The target was a YlxR domain-containing protein from Corynebacterium, with this sequence: MTASRVTNPNSTTHTPAPTRTCIATKQRRNCSELLRIVATTRSDGSVAVVADPRRRMQGRGAWITPTLKAWEIADKRRAFGRALKVSTQVDAFPVKQFIATHYEAAEVFAPAGDVRVAKQGGRKNDNRKT

Starting antibody Fv (each chain numbered sequentially; H: marks heavy-chain residues, L: light-chain residues, and target residues carry no prefix): VH: QVQLQESGPGLVKPSETLSLTCTVSGFSIGDQMWHWVRQAPGKGLEWLGVILVEGYIDYNTPFTSRLTISVDTSKNQFSLKLSSVTAADTAVYYCARSLRGAFSHWGQGTLVTVSS VL: EIVLTQSPDFQSVTPKEKVTITCRASQSVGRRLHWYQQKPDQSPKLLIKHASTLESGIPSRFSGSGSGTDFTLTINSLEAEDAATYYCQQNADLRFTFGQGTKLEIK

Predicted starting complex, target first:
């Protein structure tokens, strides 16, 4: 995977931050409240949707509220492919994983060697890919 | 059990490229964020960069022109290349795994000395 | 750039005393602030994650508090094995930077 070095558009100017439409909620938000996402083509030709939180990746972008609930809405409605103008099936799991690892504090990942006990807070740990 | 192990040359000449590999066992490298962190002798911890397979890659600002982090999923490994090294790059290099931003797992560290 | 400044840089402490270490962020990091212990010639060990959550296997004498810019690591009733260097680390800006460290020694 190759990192993209797009010039950071964030400025310290007093110009109002632009608004964008969240693909999940259809509501306009300050872009500072949203996560930019971009389609990328894998070596096998399949298309993934990846997070672009520093807004440095080239290409068509879309914007999503950075919550797992918004991700699930967008996935169920097939909004990722439509918003990114991709005619084939897309894999949006990379965005879900990014939201879970950076934004959602209530979820934990429990691989085989890193087991979390159920008594920790009493919440079900269901932030795994479906 | 997740384990991380750094490997690579312990001595690198000035102006050359420092190259290290982290071998991950007990867990698939494709599901989490993986990092390089270093510590110069007697100094504090310095984060170098991160990779999330298919998701994200970034480097600490002083290293953006010299540092490359890459992944080989077939070997369950990720790697660091730091070009144009000087004596200031002498450090213990750690690979690490983060879970929700915290470094939950660390390799044992490997000392790399930059010397003529 | 988010800078973490720890205080003090160094502290000599008596066993069984309460020890407090602070970490101040130059910008709000929310609760994305974590604490580590590092003993000589060892890898760092995660103590506290997300400001106040104790990592599994860490003694309950360790605790963390704070949010935003001001954070505290507390060692309640210091033990001899707690002599180490302590670091805070943040990830709010997707850059995973550390404070400069606080070294604790036993008197």
């Amino acid at each position: 995977m190759t990192a993209s070095r797009v010039t950071n558009p964030n400025s310290t100017t007093h110009t109002p931050a632009p608004t964008r439409t969240c693909i999940a909620t259809k509501q306009r938000r300050n872009c500072s409240e949203l996560l930019r996402i971009v389609a990328t083509t894998r070596s096998d030709g399949s298309v993934a949707v990846v997070a672009d939180p520093r807004r440095r990746m080239q290409g068509r972008g879309a914007w999503i509220t950075p919550t797992l609930k918004a991700w699930e809405i967008a996935d169920k409605r097939r909004a990722f492919g439509r918003a990114l103008k991709v005619s084939t099936q897309v894999d949006a799991f990379p965005v879900k994983q990014f939201i879970a690892t950076h934004y959602e504090a209530a979820e934990v990942f429990a691989p085989a060697g890193d087991v979390r006990v159920a008594k920790q807070g009493g919440r079900k740990n269901d932030n795994r890919k479906t | 059990q997740v384990q991380l192990q750094e490997s690579g040359p312990g001595l690198v000449k000035p102006s050359e490229t420092l190259s290290l590999t982290c071998t991950v066992s007990g867990f698939s490298i494709g599901d989490q964020m993986w990092h390089w962190v270093r510590q110069a002798p007697g100094k504090g911890l310095e984060w170098l960069g991160v990779i999330l397979v298919e998701g994200y890659i970034d480097y600490n600002t002083p290293f953006t022109s010299r540092l490359t982090i890459s992944v080989d999923t077939s070997k369950n490994q990720f790697s660091l290349k730091l070009s144009s090294v000087t004596a200031a790059d002498t450090a213990v290099y750690y690979c690490a795994r983060s879970l929700r931003g915290a470094f939950s797992h660390w390799g044992q560290g490997t000392l790399v000395t930059v010397s003529s | 750039e988010i800078v973490l400044t720890q205080s003090p840089d160094f502290q000599s402490v008596t066993p069984k005393e309460k020890v407090t270490i602070t970490c101040r962020a130059s910008q709000s990091v929310g609760r994305r602030l974590h604490w580590y212990q590092q003993k000589p010639d060892q890898s760092p060990k995660l103590l506290i994650k997300h400001a106040s959550t104790l990592e599994s296997g860490i003694p309950s004498r360790f605790s963390g508090s704070g949010s935003g810019t001001d954070f505290t690591l507390t060692i309640n009733s210091l033990e001899a094995e707690d002599a180490a260097t302590y670091y805070c680390q943040q990830n709010a800006d997707l850059r995973f930077t550390f404070g400069q460290g606080t070294k604790l020694e036993i008197k």

All structures and binding outcomes here are computed predictions, with no measurements behind them.

## Step 1: H:Ser104

H:Ser104→Asp placed an acid at a CDR-H3 position that had no consistent contact with the target. The variant was about level with the starting design by the score, so the start remained the baseline. The aspartate found no partner either, while the pose shifted and H:Leu52 lost contact with Gln97.

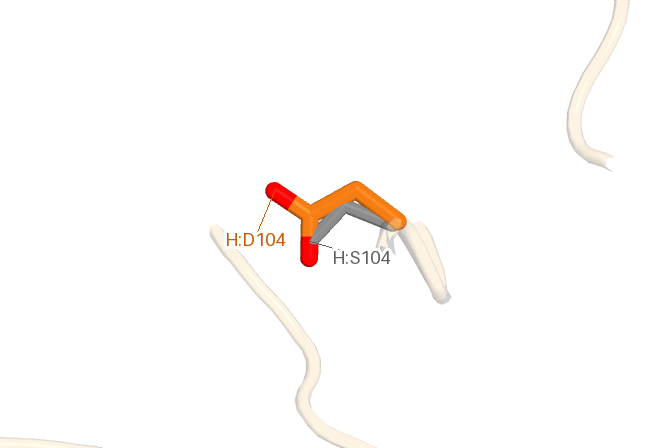
H:Ser104→Asp, with the old binder overlaid on the new pose, the old side chain gray and the new one orange; target residues, blue in close-ups, are too distant to appear. Only one of the repeated predictions is pictured each time, with dashes for its possible hydrogen bonds; the text goes by what most predictions agree on, which may be fewer bonds.

## Step 2: L:Leu94

L:Leu94→Phe enlarged a CDR-L3 residue that rested against Pro53, Phe98 and His102. This variant was predicted to bind more tightly and became the baseline. The phenylalanine kept those contacts and also reached Arg54 and Tyr103, and in the adjusted pose L:Arg95 settled against Arg54. A broad, nonpolar ring probably fitted this ring-rich patch better than a branched side chain.

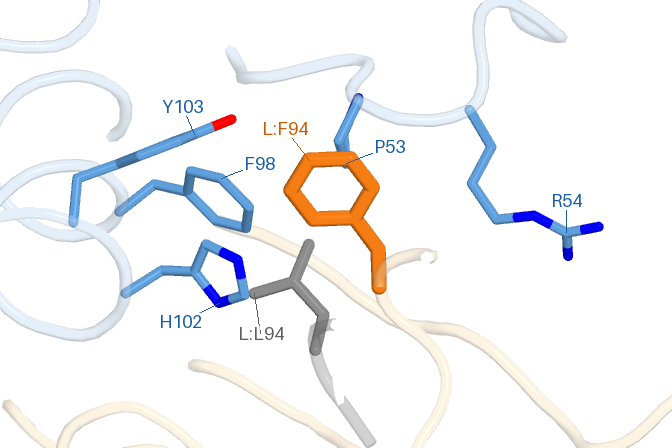
L:Leu94→Phe among target Pro53, Arg54, Phe98, His102 and Tyr103.

## Step 3: L:Arg95

L:Arg95→Glu reversed the charge of a CDR-L3 residue that touched Arg54 and lay near the positive charges of Arg54 and Arg56. The mutation was computed to be unfavorable and was dropped. The glutamate did form a salt bridge with Arg54, and H:Asp58 gained packing against that arginine as the pose moved. These contacts did not explain the loss.

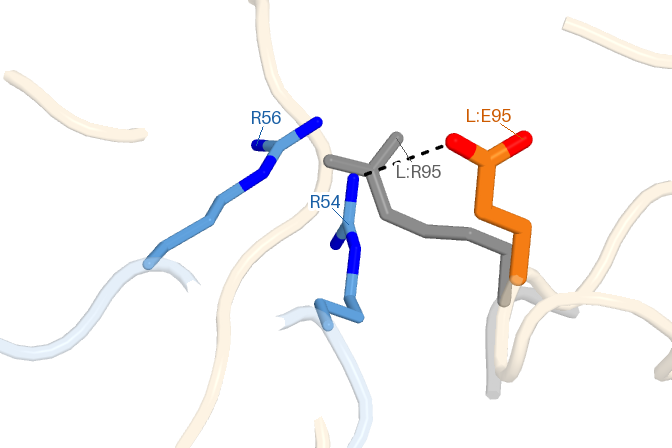
L:Arg95→Glu beside target Arg54 and Arg56.

## Step 4: L:Phe94

L:Phe94→Met substituted a flexible chain for the ring that contacted Pro53, Arg54, Phe98, His102 and Tyr103. The result was a poorer predicted binder, so phenylalanine stayed. Methionine reached the same residues except Tyr103. Although hydrophobic, it probably offered a less complementary surface than a flat, rigid ring.

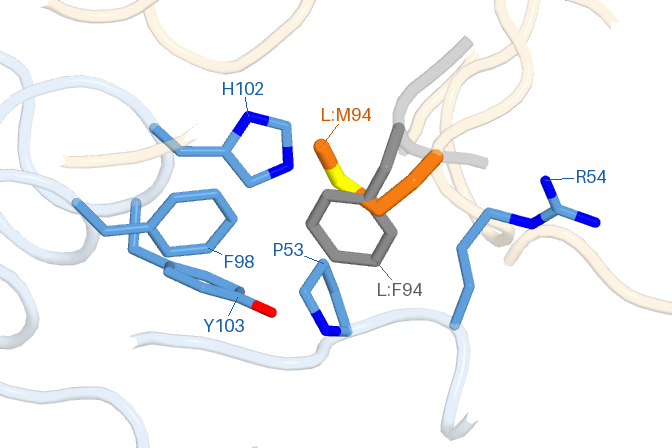
L:Phe94→Met with target Pro53, Arg54, Phe98, His102 and Tyr103.

## Step 5: L:Phe94

L:Phe94→Glu put a charge where the ring met that same, largely aromatic patch. Binding was predicted to be much weaker, and the baseline stood. The glutamate touched Pro53 and hydrogen-bonded to His102 and Tyr103, while L:Phe96 came against His102. Packing between position 94 and Arg54 or Phe98 disappeared. The hydrogen bonds likely could not repay the lost nonpolar contact and the cost of stripping water from a carboxylate.

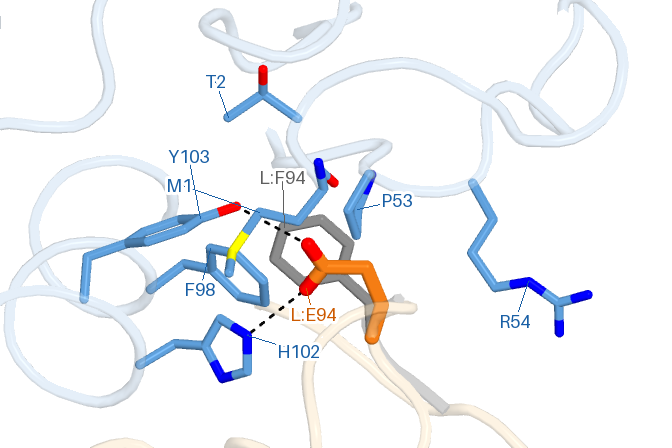
L:Phe94→Glu with target residues including Pro53, Arg54, Phe98, His102 and Tyr103.

## Step 6: H:Glu54 and L:Asp93

H:Glu54→Gly/L:Asp93→Asn removed acids from CDR-H2 and CDR-L3. The glutamate had formed a salt bridge with Arg42, whereas the aspartate only grazed Arg54. The pair was inferior by the score and was not kept. H:Gly54 merely brushed Pro94, and L:Asn93 stayed at the edge of Arg54. Losing the salt bridge was a plausible cause, though neither mutation was tested alone.

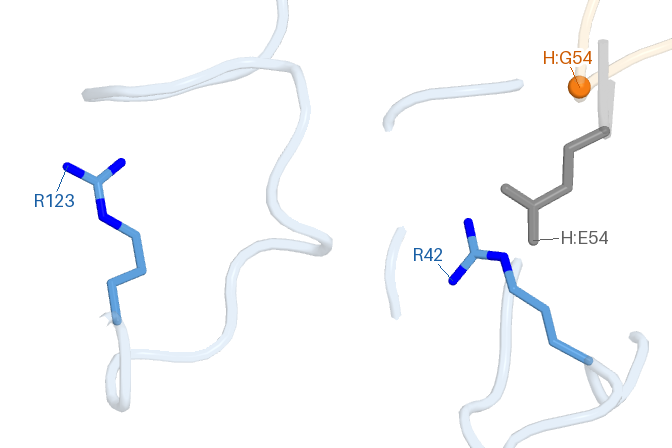
H:Glu54→Gly with target Arg42 and Arg123.

## Step 7: L:Arg95

L:Arg95→Pro replaced the arginine that lay against Arg54 and close to Arg56. Superior by the score, this variant became the baseline. Proline itself made only slight contact with Arg54, but the interface rearranged. H:Met33 reached His102, H:Asp58 packed against Arg54, and the H:Tyr59 backbone hydrogen-bonded to Arg54, while L:Phe94 left Tyr103.

Relief of charge repulsion may have helped, but glutamate had also removed the positive charge, without benefit. Proline's restriction of the loop backbone was therefore a likelier explanation.

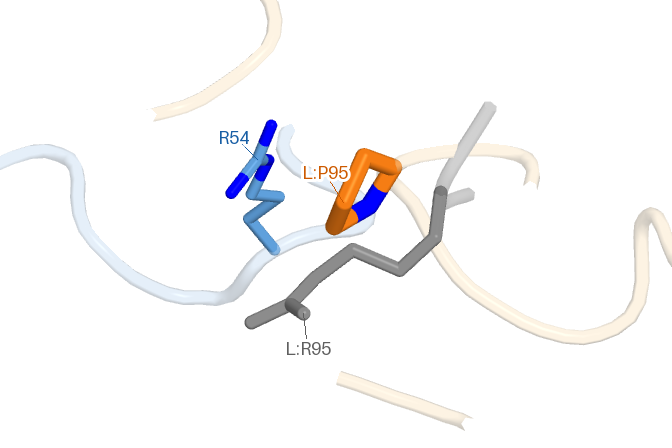
L:Arg95→Pro next to target Arg54.

## Step 8: H:Tyr56

H:Tyr56→Glu exchanged a CDR-H2 ring, seated against Pro53 and Phe98, for an acid. The mutation was computed to be strongly unfavorable and was discarded. The complex could not be modelled reliably, so no new contacts could be assigned. A charged group presumably suited that nonpolar surface poorly.

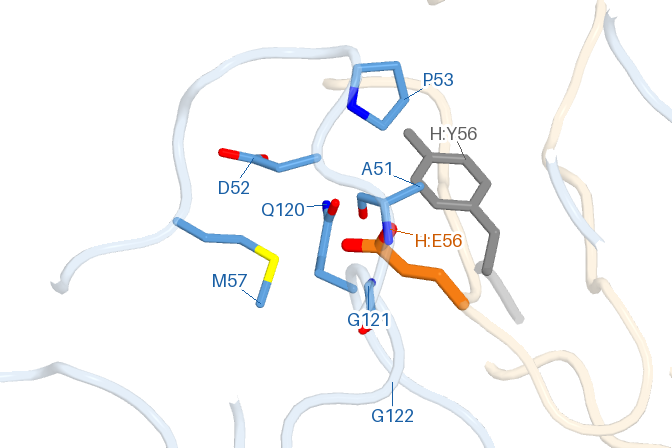
H:Tyr56→Glu overlaid on the earlier design's pose, with target residues including Ala51, Asp52, Pro53 and Met57.

## Step 9: H:Tyr56

H:Tyr56→Leu offered Pro53 and Phe98 an aliphatic side chain in place of the tyrosine. The variant was a far poorer predicted binder, and tyrosine was retained. Leucine touched the same residues in a shifted pose, so the contacts alone did not account for the drop. Together with the glutamate result, this suggested a need for tyrosine's size or flat shape beyond simple hydrophobicity.

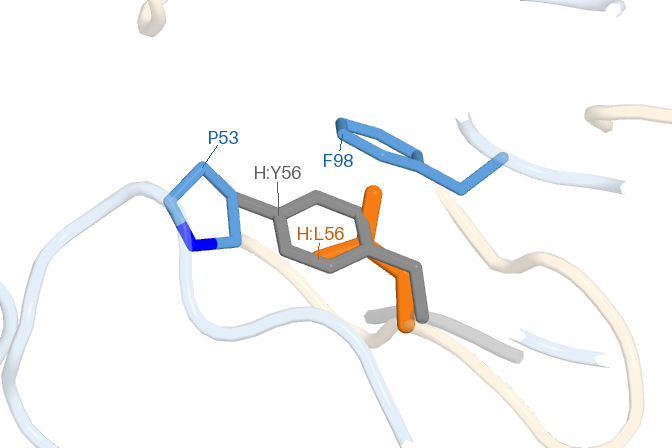
H:Tyr56→Leu near target Pro53 and Phe98, with the old binder overlaid on the new pose.

## Step 10: L:Phe94

L:Phe94→Tyr added a hydroxyl to the ring lying among Pro53, Arg54, Phe98 and His102. This design was predicted to bind more weakly and was set aside. Tyrosine preserved those contacts and added a hydrogen bond to His102. The cost of accommodating a polar group, or the accompanying change of pose, may have outweighed that bond.

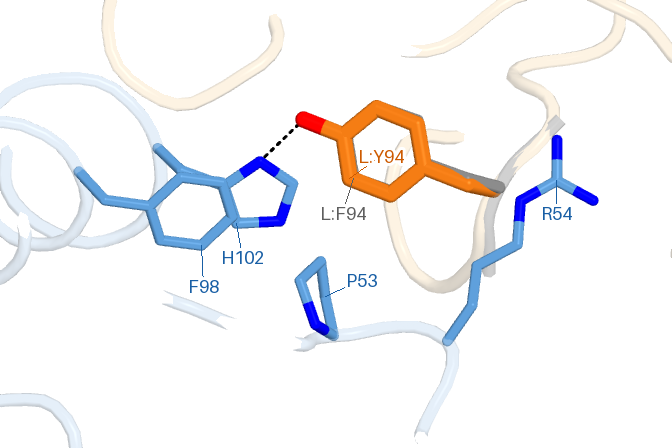
L:Phe94→Tyr among target Pro53, Arg54, Phe98 and His102.

## Step 11: H:Leu52 and H:Val53

H:Leu52→Thr/H:Val53→Gly shrank neighboring CDR-H2 side chains. The leucine had rested on Gln97 and Phe98, and the valine had just reached Gln97. By the score the variant was far inferior, leaving the baseline unchanged. No dependable pose emerged. Reduced nonpolar contact with the target helix, a loop loosened by glycine, or both could have been responsible.

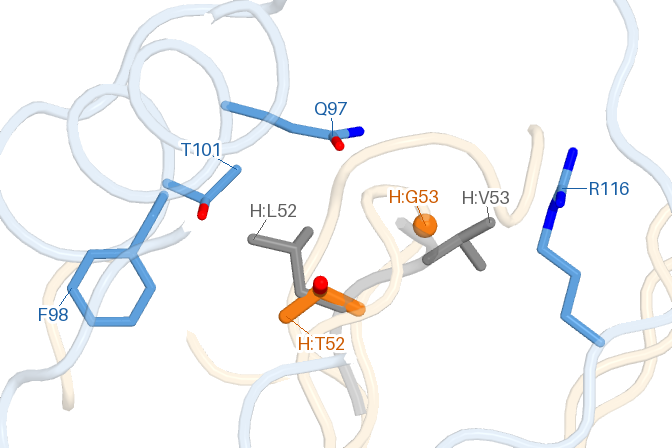
H:Leu52→Thr/H:Val53→Gly overlaid on the earlier design's pose, with target Gln97, Phe98, Thr101 and Arg116.

## Step 12: H:Gly30 and H:Ser104

H:Gly30→Lys/H:Ser104→Asp introduced charges in CDR-H1 and CDR-H3, at positions without persistent target contacts. The combination was computed to be favorable, and both mutations entered the baseline. The pose shifted, with H:Lys30 skimming Gln97 and H:Asp104 still unengaged. The aspartate alone had been neutral in step 1, which hinted at a role for the lysine, but that was on a different baseline. The contacts offered no clear explanation.

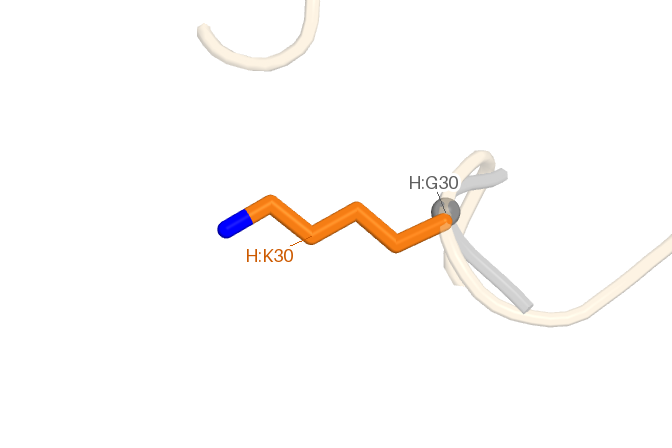
H:Gly30→Lys, with the old binder overlaid on the new pose and no target residue near enough to draw.

## Step 13: H:Gln32 and H:Gly55

H:Gln32→Asn/H:Gly55→Ala altered a CDR-H1 residue that lightly touched Thr101 and a CDR-H2 residue that lightly touched Pro94. The result was a better predicted binder and was carried forward. The asparagine remained marginal to Thr101, while the alanine now packed against Pro94. Its methyl group may have filled a small gap, although the two mutations' contributions were not separated.

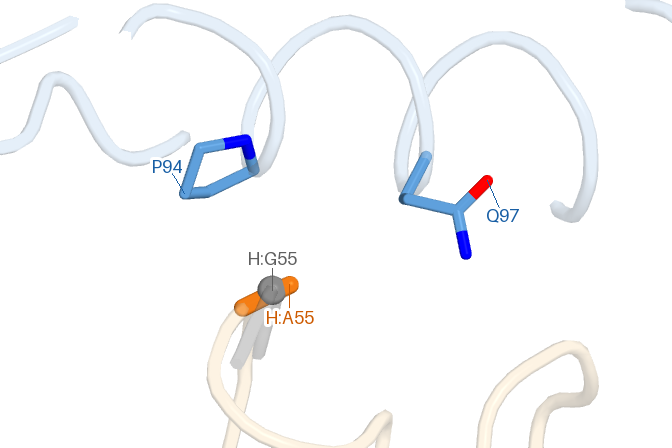
H:Gly55→Ala beside target Pro94 and Gln97.

## Step 14: L:Pro95

L:Pro95→Ser replaced a proline that made only glancing contact with Arg54. The variant was predicted to bind far more weakly, so proline stayed. Serine had no consistent target contact, and the pose moved. Since serine was also uncharged, the result supported the inference that proline mattered by shaping CDR-L3, perhaps positioning L:Phe94.

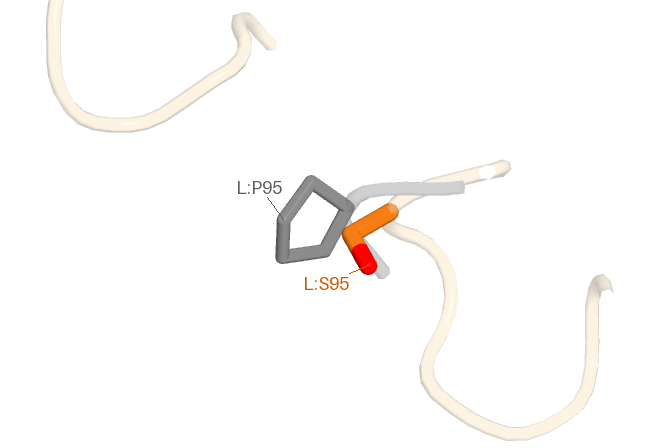
L:Pro95→Ser, with the old binder overlaid on the new pose and no target residue within drawing range.

## Step 15: H:Asp58

H:Asp58→Leu removed a CDR-H2 carboxylate that lay against Arg54 and formed salt bridges with Arg54 and Arg56. Computed to be highly unfavorable, the mutation was rejected. Leucine still touched Arg54, but the salt bridges vanished, as did the hydrogen bond from the H:Tyr59 backbone. This basic target loop apparently needed an opposing charge here, which packing could not replace.

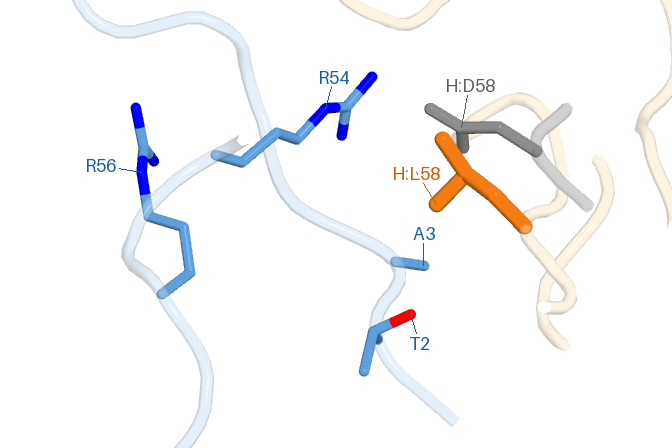
H:Asp58→Leu with target Thr2, Ala3, Arg54 and Arg56.

## Step 16: H:Leu52 and L:Phe96

H:Leu52→Phe/L:Phe96→Thr enlarged the residue contacting Gln97 and Phe98 and removed a CDR-L3 ring that rested on His102. This gave a poorer predicted binder, and neither mutation was kept. H:Phe52 held the leucine's contacts and added Thr101, H:Met33 moved from Phe98 to Thr101, and L:Thr96 made no lasting contact. Lost packing at His102 or Phe98 may have been the cost, but it could not be assigned to either mutation.

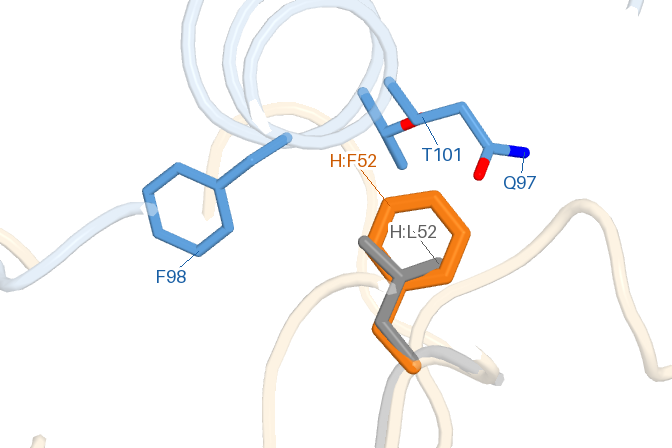
H:Leu52→Phe near target Gln97, Phe98 and Thr101, with the old binder overlaid on the new pose.

## Final design

The best design was the baseline from step 13, a far better predicted binder than the start, with a confidently modelled interface. It carried H:Gly30→Lys/H:Gln32→Asn/H:Gly55→Ala/H:Ser104→Asp and L:Leu94→Phe/L:Arg95→Pro.

Final sequence: VH: QVQLQESGPGLVKPSETLSLTCTVSGFSIKDNMWHWVRQAPGKGLEWLGVILVEAYIDYNTPFTSRLTISVDTSKNQFSLKLSSVTAADTAVYYCARSLRGAFDHWGQGTLVTVSS VL: EIVLTQSPDFQSVTPKEKVTITCRASQSVGRRLHWYQQKPDQSPKLLIKHASTLESGIPSRFSGSGSGTDFTLTINSLEAEDAATYYCQQNADFPFTFGQGTKLEIK

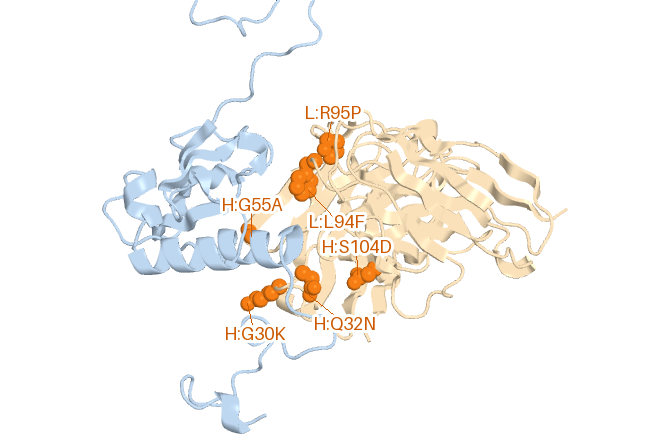
The whole final complex, with the target pale blue, the binder pale orange and side chains that differ from the start shown as orange spheres.

## What the predictions favored

The predictions favored aromatic and nonpolar cover over target Pro53, Phe98 and His102. L:Phe94 outperformed leucine, methionine, tyrosine and glutamate, and H:Tyr56 far outperformed leucine and glutamate. H:Met33, H:Leu52 and L:Phe96 completed this patch, with the small H:Ala55 against Pro94, though none of these was varied alone. H:Leu99 also contacted Ala105, and H:Arg100 lay along Tyr103 to Ala105, but their preferences went untested.

Facing Arg54 and Arg56, the preferred arrangement was an acid, H:Asp58, supported by the H:Tyr59 backbone hydrogen bond and a probably loop-shaping L:Pro95. Keeping H:Glu54 also appeared preferable, on the evidence of a paired mutation.

The predictions disfavored polar groups in place of L:Phe94, loss of the H:Tyr56 ring, removal of the H:Asp58 charge, replacement of L:Pro95, and shrinking H:Leu52 and H:Val53 together. An added hydrogen bond or salt bridge in CDR-L3 was not enough to improve predicted binding; nonpolar fit and backbone shape seemed to matter more there.